# Substitutions in a minibinder against a fatty-acid binding protein

The target is a cytosolic fatty-acid binding proteins domain-containing protein from Strongyloididae.

Target sequence: MSSPTIPSQFLNKGFVEASATGCDEYMALKGMPWLIRKLVCRTLTKGYFKITTEEVEGVYKIELGVSKSRNSYTFRLNESFEDIGFDSKKHRILFTYENDKIIEKHTHLEGERVGTSDDIFYWYFNNEGSLISECSFEKDGVKKTWLRTFQQE

Starting minibinder sequence: SLPKLLKAEKVFDKAEKEWMEKANAVMAKHMTGDDANEPEVKKEGAEMMKYFKVFLAARFVLQQAKREQMRLEAQ

This is the structural model for those sequences.
Amino acid sequence: MSSPTIPSQFLNKGFVEASATGCDEYMALKGMPWLIRKLVCRTLTKGYFKITTEEVEGVYKIELGVSKSRNSYTFRLNESFEDIGFDSKKHRILFTYENDKIIEKHTHLEGERVGTSDDIFYWYFNNEGSLISECSFEKDGVKKTWLRTFQQE
Amino acid sequence: SLPKLLKAEKVFDKAEKEWMEKANAVMAKHMTGDDANEPEVKKEGAEMMKYFKVFLAARFVLQQAKREQMRLEAQ
């Protein structure tokens, strides 16, 4: 059985955020106060996404961005690792690929969010060929989705 | 290094506390944000923004210090 691979449509191209919906509603459902949400959502704009292959087969490097901040991770699909998230806290991070989506999962290992549900981002191309980042939260039967649309730079 | 990480944590904790205190004070005056565009609210927002920028800078330094320490520990 061959190892899973990331399709070439994701690779060796930078993608920049062109639009977003739902950040405020998503953060509100998670309990963030109105002024904090207003400021935090402003810092979560100007998203960036780029995946490249490394010399070692099956190893990838991803550069993720919000505003001026950048996180760079080196990973293999289906192999979790520990690194620092955008909140400057330690996460266990897992990248998987299924159903034409890259799934980025963060488990909190440090701070007030330890023991809370994982943050899960779905990365995929829509019917127009734009890259989508989709992140949802559900509480008491209500579901809110923070959706970002990226364009190739 | 561990001393660099510990210093960055202290700077971050102080900046976070100060920013949150300022934000909470603004929210105590303006319960819902419905009046966010009024000149009085804009002045308070601009002042609070200075604290928020200090917090963001401290968070960035902490992130870099944590990554450096993790790389050193992985050797």

Every structure described here, and every gain, loss or lack of change, comes from computation rather than measurement.

1. What happens with R59I? In the binder's second helix, R59 rests against target D87 and S88 and hydrogen-bonds to S88 through its own backbone. Result: The modelled interaction gets much weaker, and the starting design remains the incumbent. The variant cannot be placed on the target with confidence, so its contacts are unknown. A short, branched hydrocarbon may be a poor replacement for a long, positive side chain beside this acidic loop.

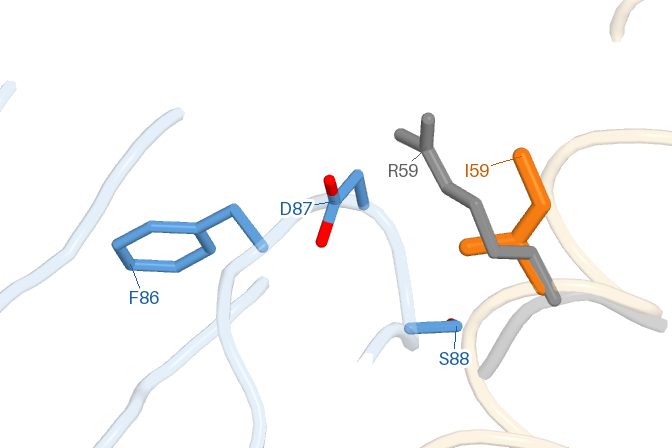
Binder substitution R59I beside target F86, D87 and S88, with the old side chain in gray, the new one in orange and target residues in blue. Only one of the repeated predictions is pictured each time, with dashes for its possible hydrogen bonds; only those that persist from model to model count as bonds in the text.

2. What does G45I do? Binder G45, in the second helix, has no side chain and makes no consistent contact with the target. Result: The modelled interaction gets stronger, and this variant becomes the incumbent. I45 brushes target W34 and L35, while binder A36 gains a contact with W34. Isoleucine may help fill the space beside these hydrophobic residues, and replacing a flexible glycine may also steady the helix.

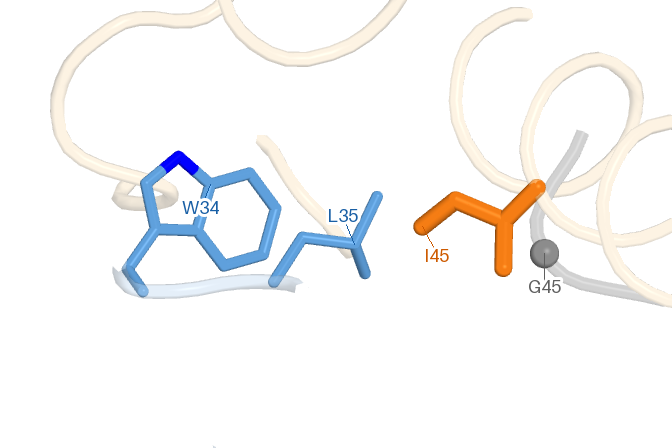
Binder substitution G45I with target W34 and L35.

3. How does I45F compare? It puts an aromatic ring where the incumbent's I45 lightly touches target W34 and L35. Result: The modelled interaction weakens, so I45 stays. F45 finds no lasting contact, and binder A36 loses its contact with target W34. The larger, rigid ring probably fits this space less well, although both side chains are hydrophobic.

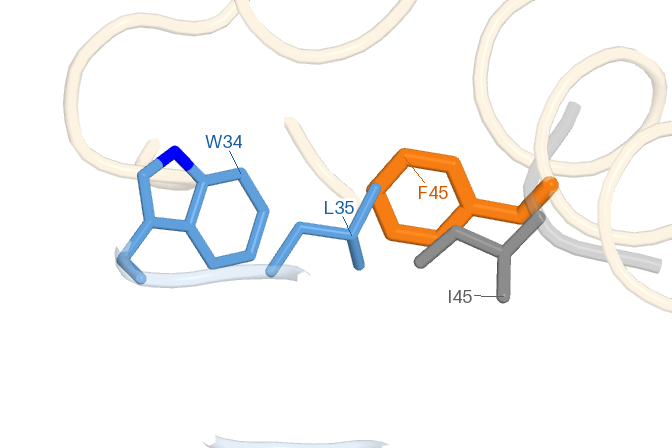
Target W34 and L35 around binder substitution I45F.

4. What follows from Q63I? From the binder's second helix, Q63 hydrogen-bonds to target N71 and the backbone of G85. Result: A stronger modelled interaction brings Q63I into the incumbent. I63 gives up those bonds and nestles against target I84, F86 and S88, suggesting that this spot rewards nonpolar packing over polar bonding. Elsewhere, binder I45 settles against target W34. Binder R67 trades its hydrogen bonds to target N71 and the I84 backbone for a bond to the S72 backbone, and binder R59 loses its backbone bond to S88.

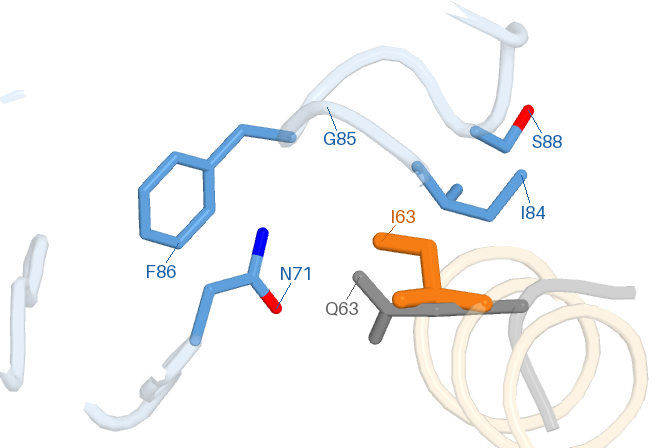
Binder substitution Q63I among target N71, I84, G85, F86 and S88.

5. What is the effect of R67K, which keeps the positive charge? Binder R67, in the second helix, forms a salt bridge with target D83, hydrogen-bonds to the S72 backbone and lies against I84. Result: The modelled interaction strengthens, and K67 is carried forward. Lysine keeps all of those contacts and adds both packing and a hydrogen bond with target N71. Its slimmer tip may fit these strands better than arginine's broad one. Contacts also shift farther away: binder M49, F52 and F60 gain target T43, V40 and S69 respectively, while binder M20 loses target I36, and binder I45 and M48 lose target L35.

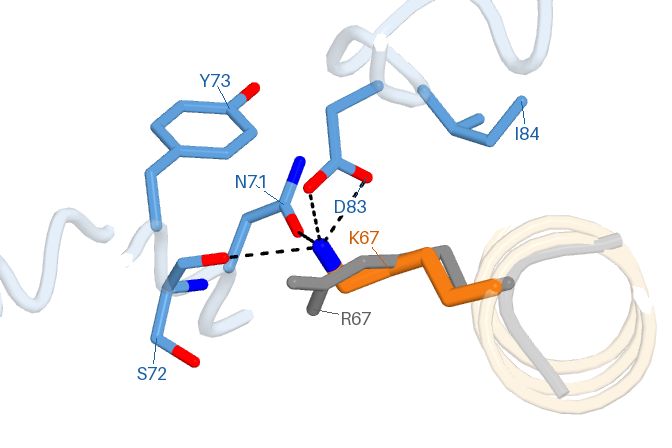
Binder substitution R67K with target N71, S72, Y73, D83 and I84.

6. How does the binder's loop respond to M31P? M31 sits between the helices and only grazes target W34. Result: The modelled interaction gets weaker, and the incumbent keeps M31. Proline grazes W34 too, but contacts change elsewhere. Binder M49 loses target R42 and T43, and binder F52 loses V40, while binder M20 regains target I36, and binder I45 and M48 regain L35. Proline's restricted backbone may reshape the loop and alter how the helices sit.

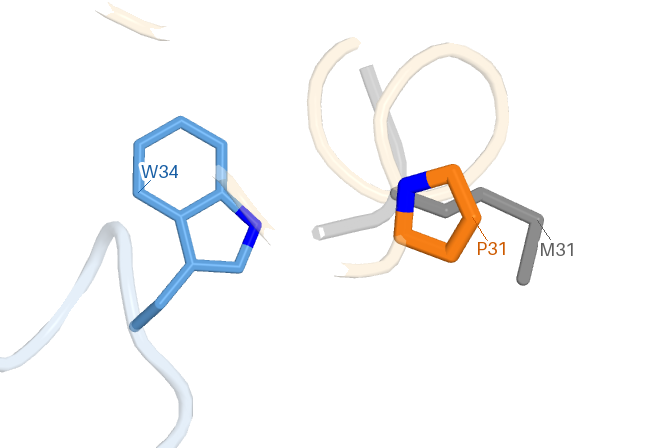
Binder substitution M31P next to target W34.

7. Does M48L change the picture? Binder M48, in the second helix, leans on target L39. Result: The modelled interaction is about the same, and M48 is retained. L48 reaches both L35 and L39 on the target. Binder I45 also gains L35, and binder Q64 hydrogen-bonds to the backbone of target R70, but binder M27 loses target W34. Leucine seems a comparable fit for this oily surface, with the gains and the loss roughly balancing.

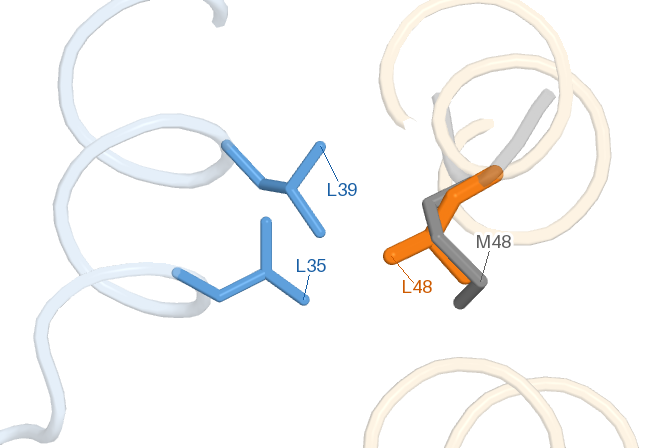
Binder substitution M48L with target L35 and L39.

8. What comes of I63H? The incumbent's I63 sits against target I84, F86 and S88. Result: This variant has a weaker modelled interaction, so I63 stays. Histidine hydrogen-bonds to target N71 and S88 and still touches I84 and S88, but no longer packs against F86. The more distant contacts shift as they do with M31P. Both glutamine and histidine offer hydrogen bonds here and both trail isoleucine, which suggests that a nonpolar fit reaching F86 matters more.

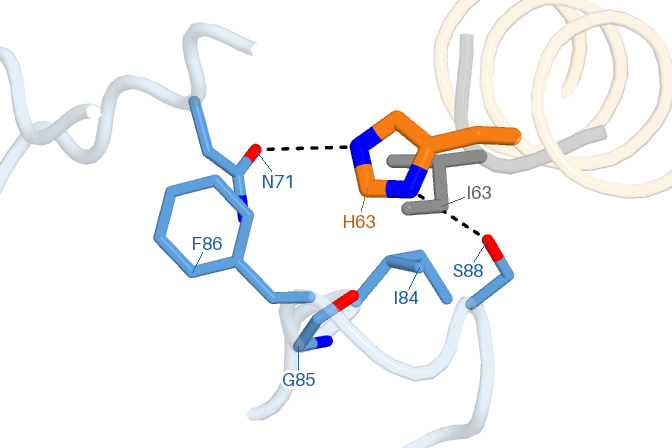
Target N71, I84, G85, F86 and S88 around binder substitution I63H.

9. How does K67I fare? Binder K67 pairs with the negative charge of target D83, hydrogen-bonds to N71 and the S72 backbone, and lies along N71 and I84. Result: The modelled interaction becomes weaker, and K67 is kept. I67 retains only the I84 contact, and nearby binder M70 loses target E82 and D83. The likely cost is the missing salt bridge and hydrogen bonds, which a hydrocarbon cannot supply. The side chain favored at binder position 63 is thus disfavored just a helical turn away.

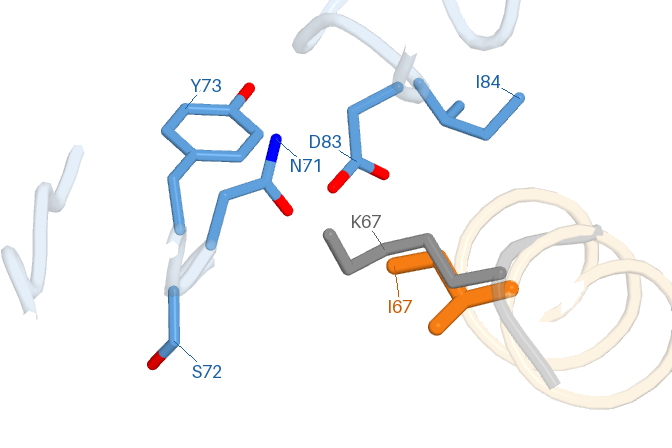
Binder substitution K67I beside target N71, S72, Y73, D83 and I84.

10. What about L62R? In the binder's second helix, L62 contacts target S88. Result: There is little change in the modelled interaction, and the incumbent stands. Arginine keeps the contact and adds hydrogen bonds to the side chain and backbone of S88. These may bring little net benefit because polar groups must give up bonds with water to form them.

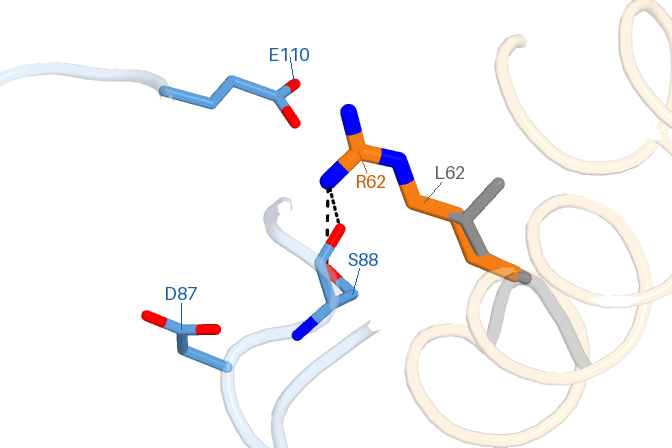
Binder substitution L62R with target D87, S88 and E110.

11. Where does M48Y lead? It places a ring with a hydroxyl group where binder M48 meets target L39. Result: The modelled interaction comes out weaker, and methionine stays. Y48 touches target L35 and L39, and binder I45 gains L35, but binder M49 loses target T43. Leucine reaches the same target residues without a penalty, so tyrosine's bulk or polarity may be the difficulty.

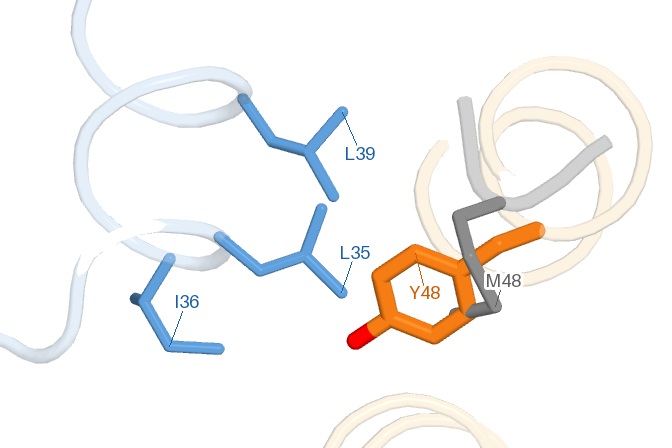
Binder substitution M48Y near target L35, I36 and L39.

12. What does A23S bring? A23, in the binder's first helix, makes glancing contact with target L35 and I36. Result: The modelled interaction holds roughly steady, and A23 remains. Serine makes the same light contacts, while binder K67 loses its packing against target N71. The position appears peripheral enough to accept either small side chain.

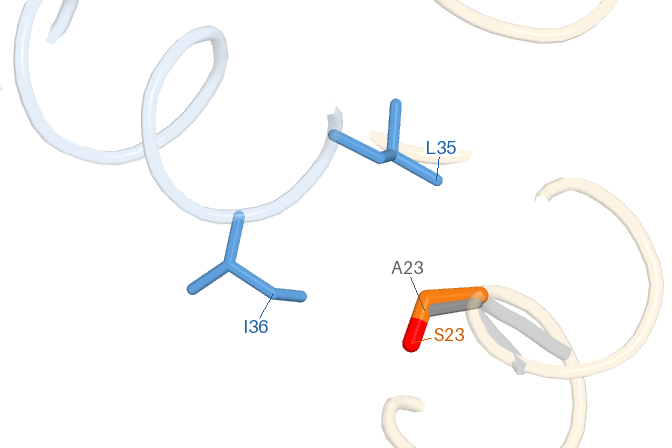
Target L35 and I36 beside binder substitution A23S.

13. How does M31I play out? It introduces a branched side chain into the binder's loop, where M31 skims target W34. Result: The modelled interaction is essentially unchanged, so the incumbent stays as it is. I31 skims W34 in the same way, and no other contacts change. This supports the idea that proline's effect here comes from the backbone rather than from losing methionine.

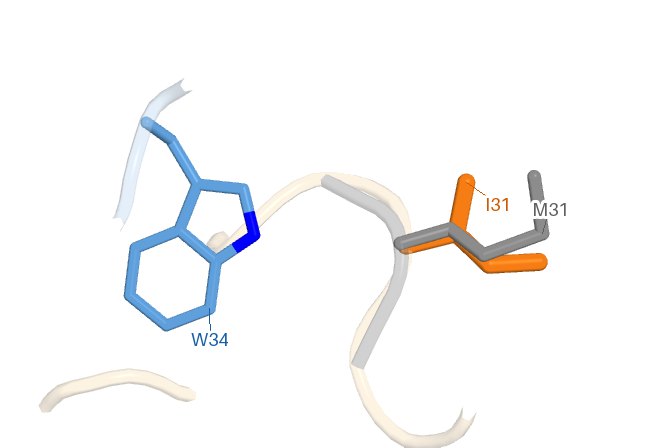
Binder substitution M31I with target W34.

14. What happens next door with T32W? Binder T32, also in the loop, has only a faint contact with target W34. Result: The modelled interaction gets far weaker, and T32 is retained. The new tryptophan makes no stable contact with the target. Target W34 loses its packing with binder M27 and I45 and its hydrogen bond to the backbone of binder H30, although I45 gains target L35. The bulky ring probably disturbs the way the loop cradles W34.

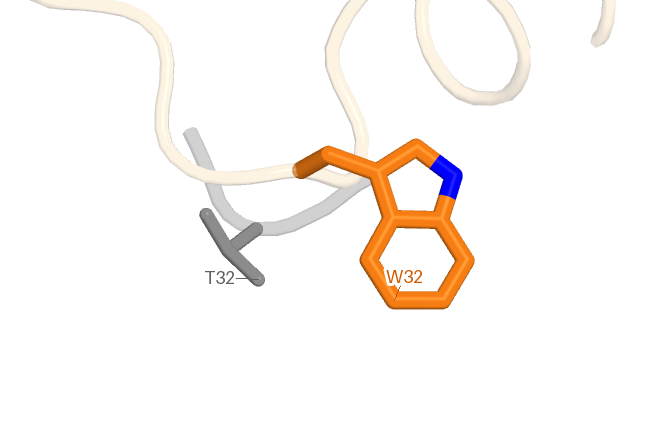
Binder substitution T32W, with the old binder laid onto the new pose and no target residue close enough to be drawn.

15. What is the consequence of M31H? A polar ring replaces the binder methionine that lies at the fringe of target W34. Result: The modelled interaction is neither clearly stronger nor clearly weaker, and M31 stays. H31 keeps the same marginal contact. With methionine, isoleucine and histidine performing alike, side-chain chemistry seems to count for little here.

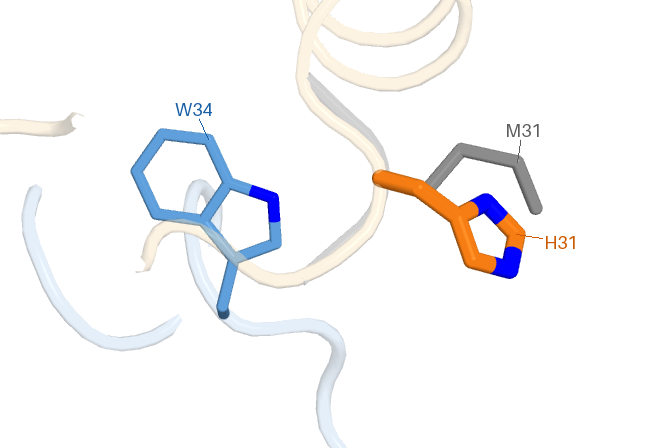
Target W34 beside binder substitution M31H.

16. How does the design respond to L62P? Binder L62 lies within the second helix, against target S88. Result: A much weaker modelled interaction leaves the incumbent in place. P62 hardly reaches S88, and binder M49, R59 and F60 lose their packing with target T43, S88 and S69 respectively. Binder K66 also ends up near the like charge of target K89. Proline cannot donate the backbone hydrogen bond a helix needs, so it probably distorts the helix that carries much of the interface.

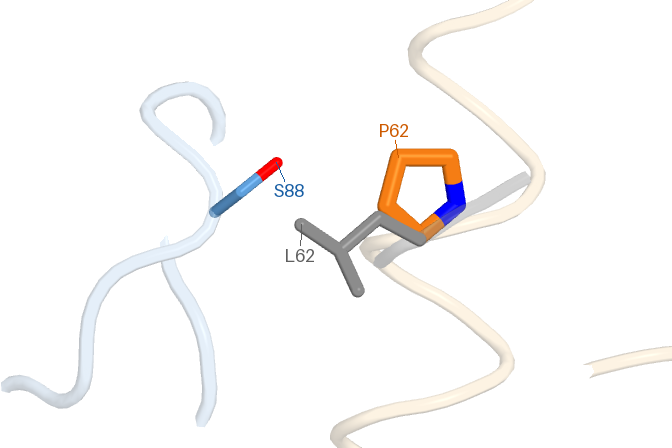
Binder substitution L62P with target S88.

17. What does M70L do? Toward the end of the binder's second helix, M70 lies across target E82, D83 and I84. Result: The modelled interaction stays about level, and M70 is kept. The shorter leucine touches D83 and I84 but not E82, suggesting that the E82 contact contributes little.

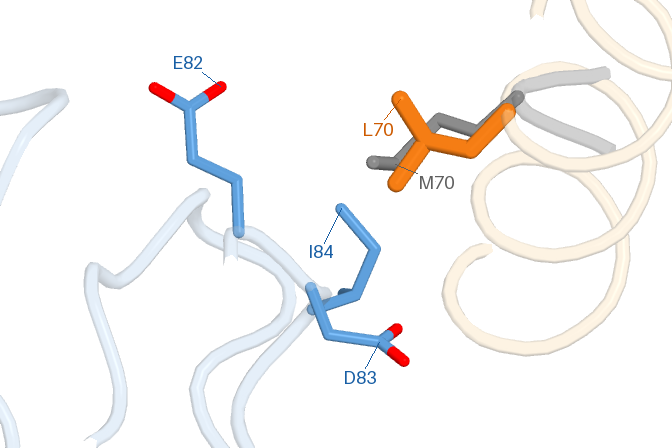
Binder substitution M70L alongside target E82, D83 and I84.

The best design overall is the incumbent from variant 5, which carries G45I, Q63I and R67K. Its modelled interaction is much stronger than that of the starting design, and its interface is predicted with confidence.

Final sequence: SLPKLLKAEKVFDKAEKEWMEKANAVMAKHMTGDDANEPEVKKEIAEMMKYFKVFLAARFVLIQAKKEQMRLEAQ

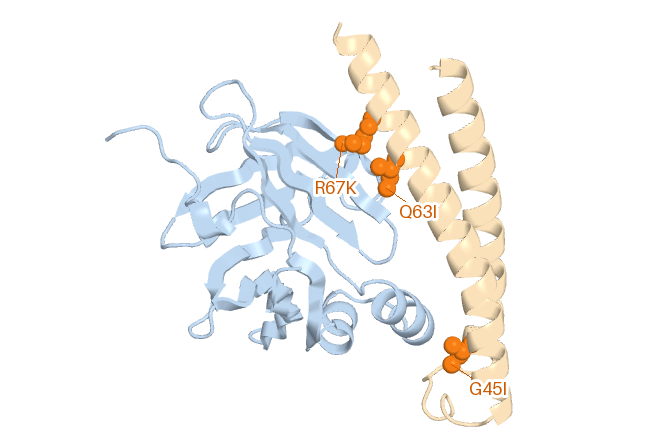
The whole final complex, with the target in pale blue, the binder in pale orange and the side chains that differ from the start as orange spheres.

The predictions favor a binder that covers two regions of this target. The first is the largely hydrophobic helical surface running from target W34 to T43. Binder W19, V26, M27, I45, M48, M49, F52 and L56 cover it with nonpolar side chains, while A36 and the backbone of H30 in the binder's loop hold target W34. Of these binder positions, only 45 and 48 are varied, so the roles of the rest are inferred from contacts alone. Position 45 favors isoleucine over glycine or phenylalanine, and position 48 favors methionine or leucine over tyrosine, pointing to medium-sized aliphatic side chains at both.

The second region comprises the target's strands and loop around N71 and D83 to S88. Here the predictions favor a nonpolar isoleucine at binder position 63, against target I84 and F86, and a lysine at binder position 67, reaching target D83, N71 and S72. Arginine is strongly preferred to isoleucine at binder position 59, where in the final design it lies against target D87 and S88 and hydrogen-bonds to the F86 backbone. Binder K66 adds a salt bridge to target E110.

There is some freedom at the binder's edges, where A23S, M31I, M31H, L62R and M70L make little predicted difference. The changes to avoid are proline at binder position 31 or 62, tryptophan at 32, aromatic rings at 45 or 48, and isoleucine in place of the positive residues at 59 and 67. Extra hydrogen bonds alone do not predict a stronger interaction: at position 62 they bring no clear gain, and at position 63 nonpolar packing does better.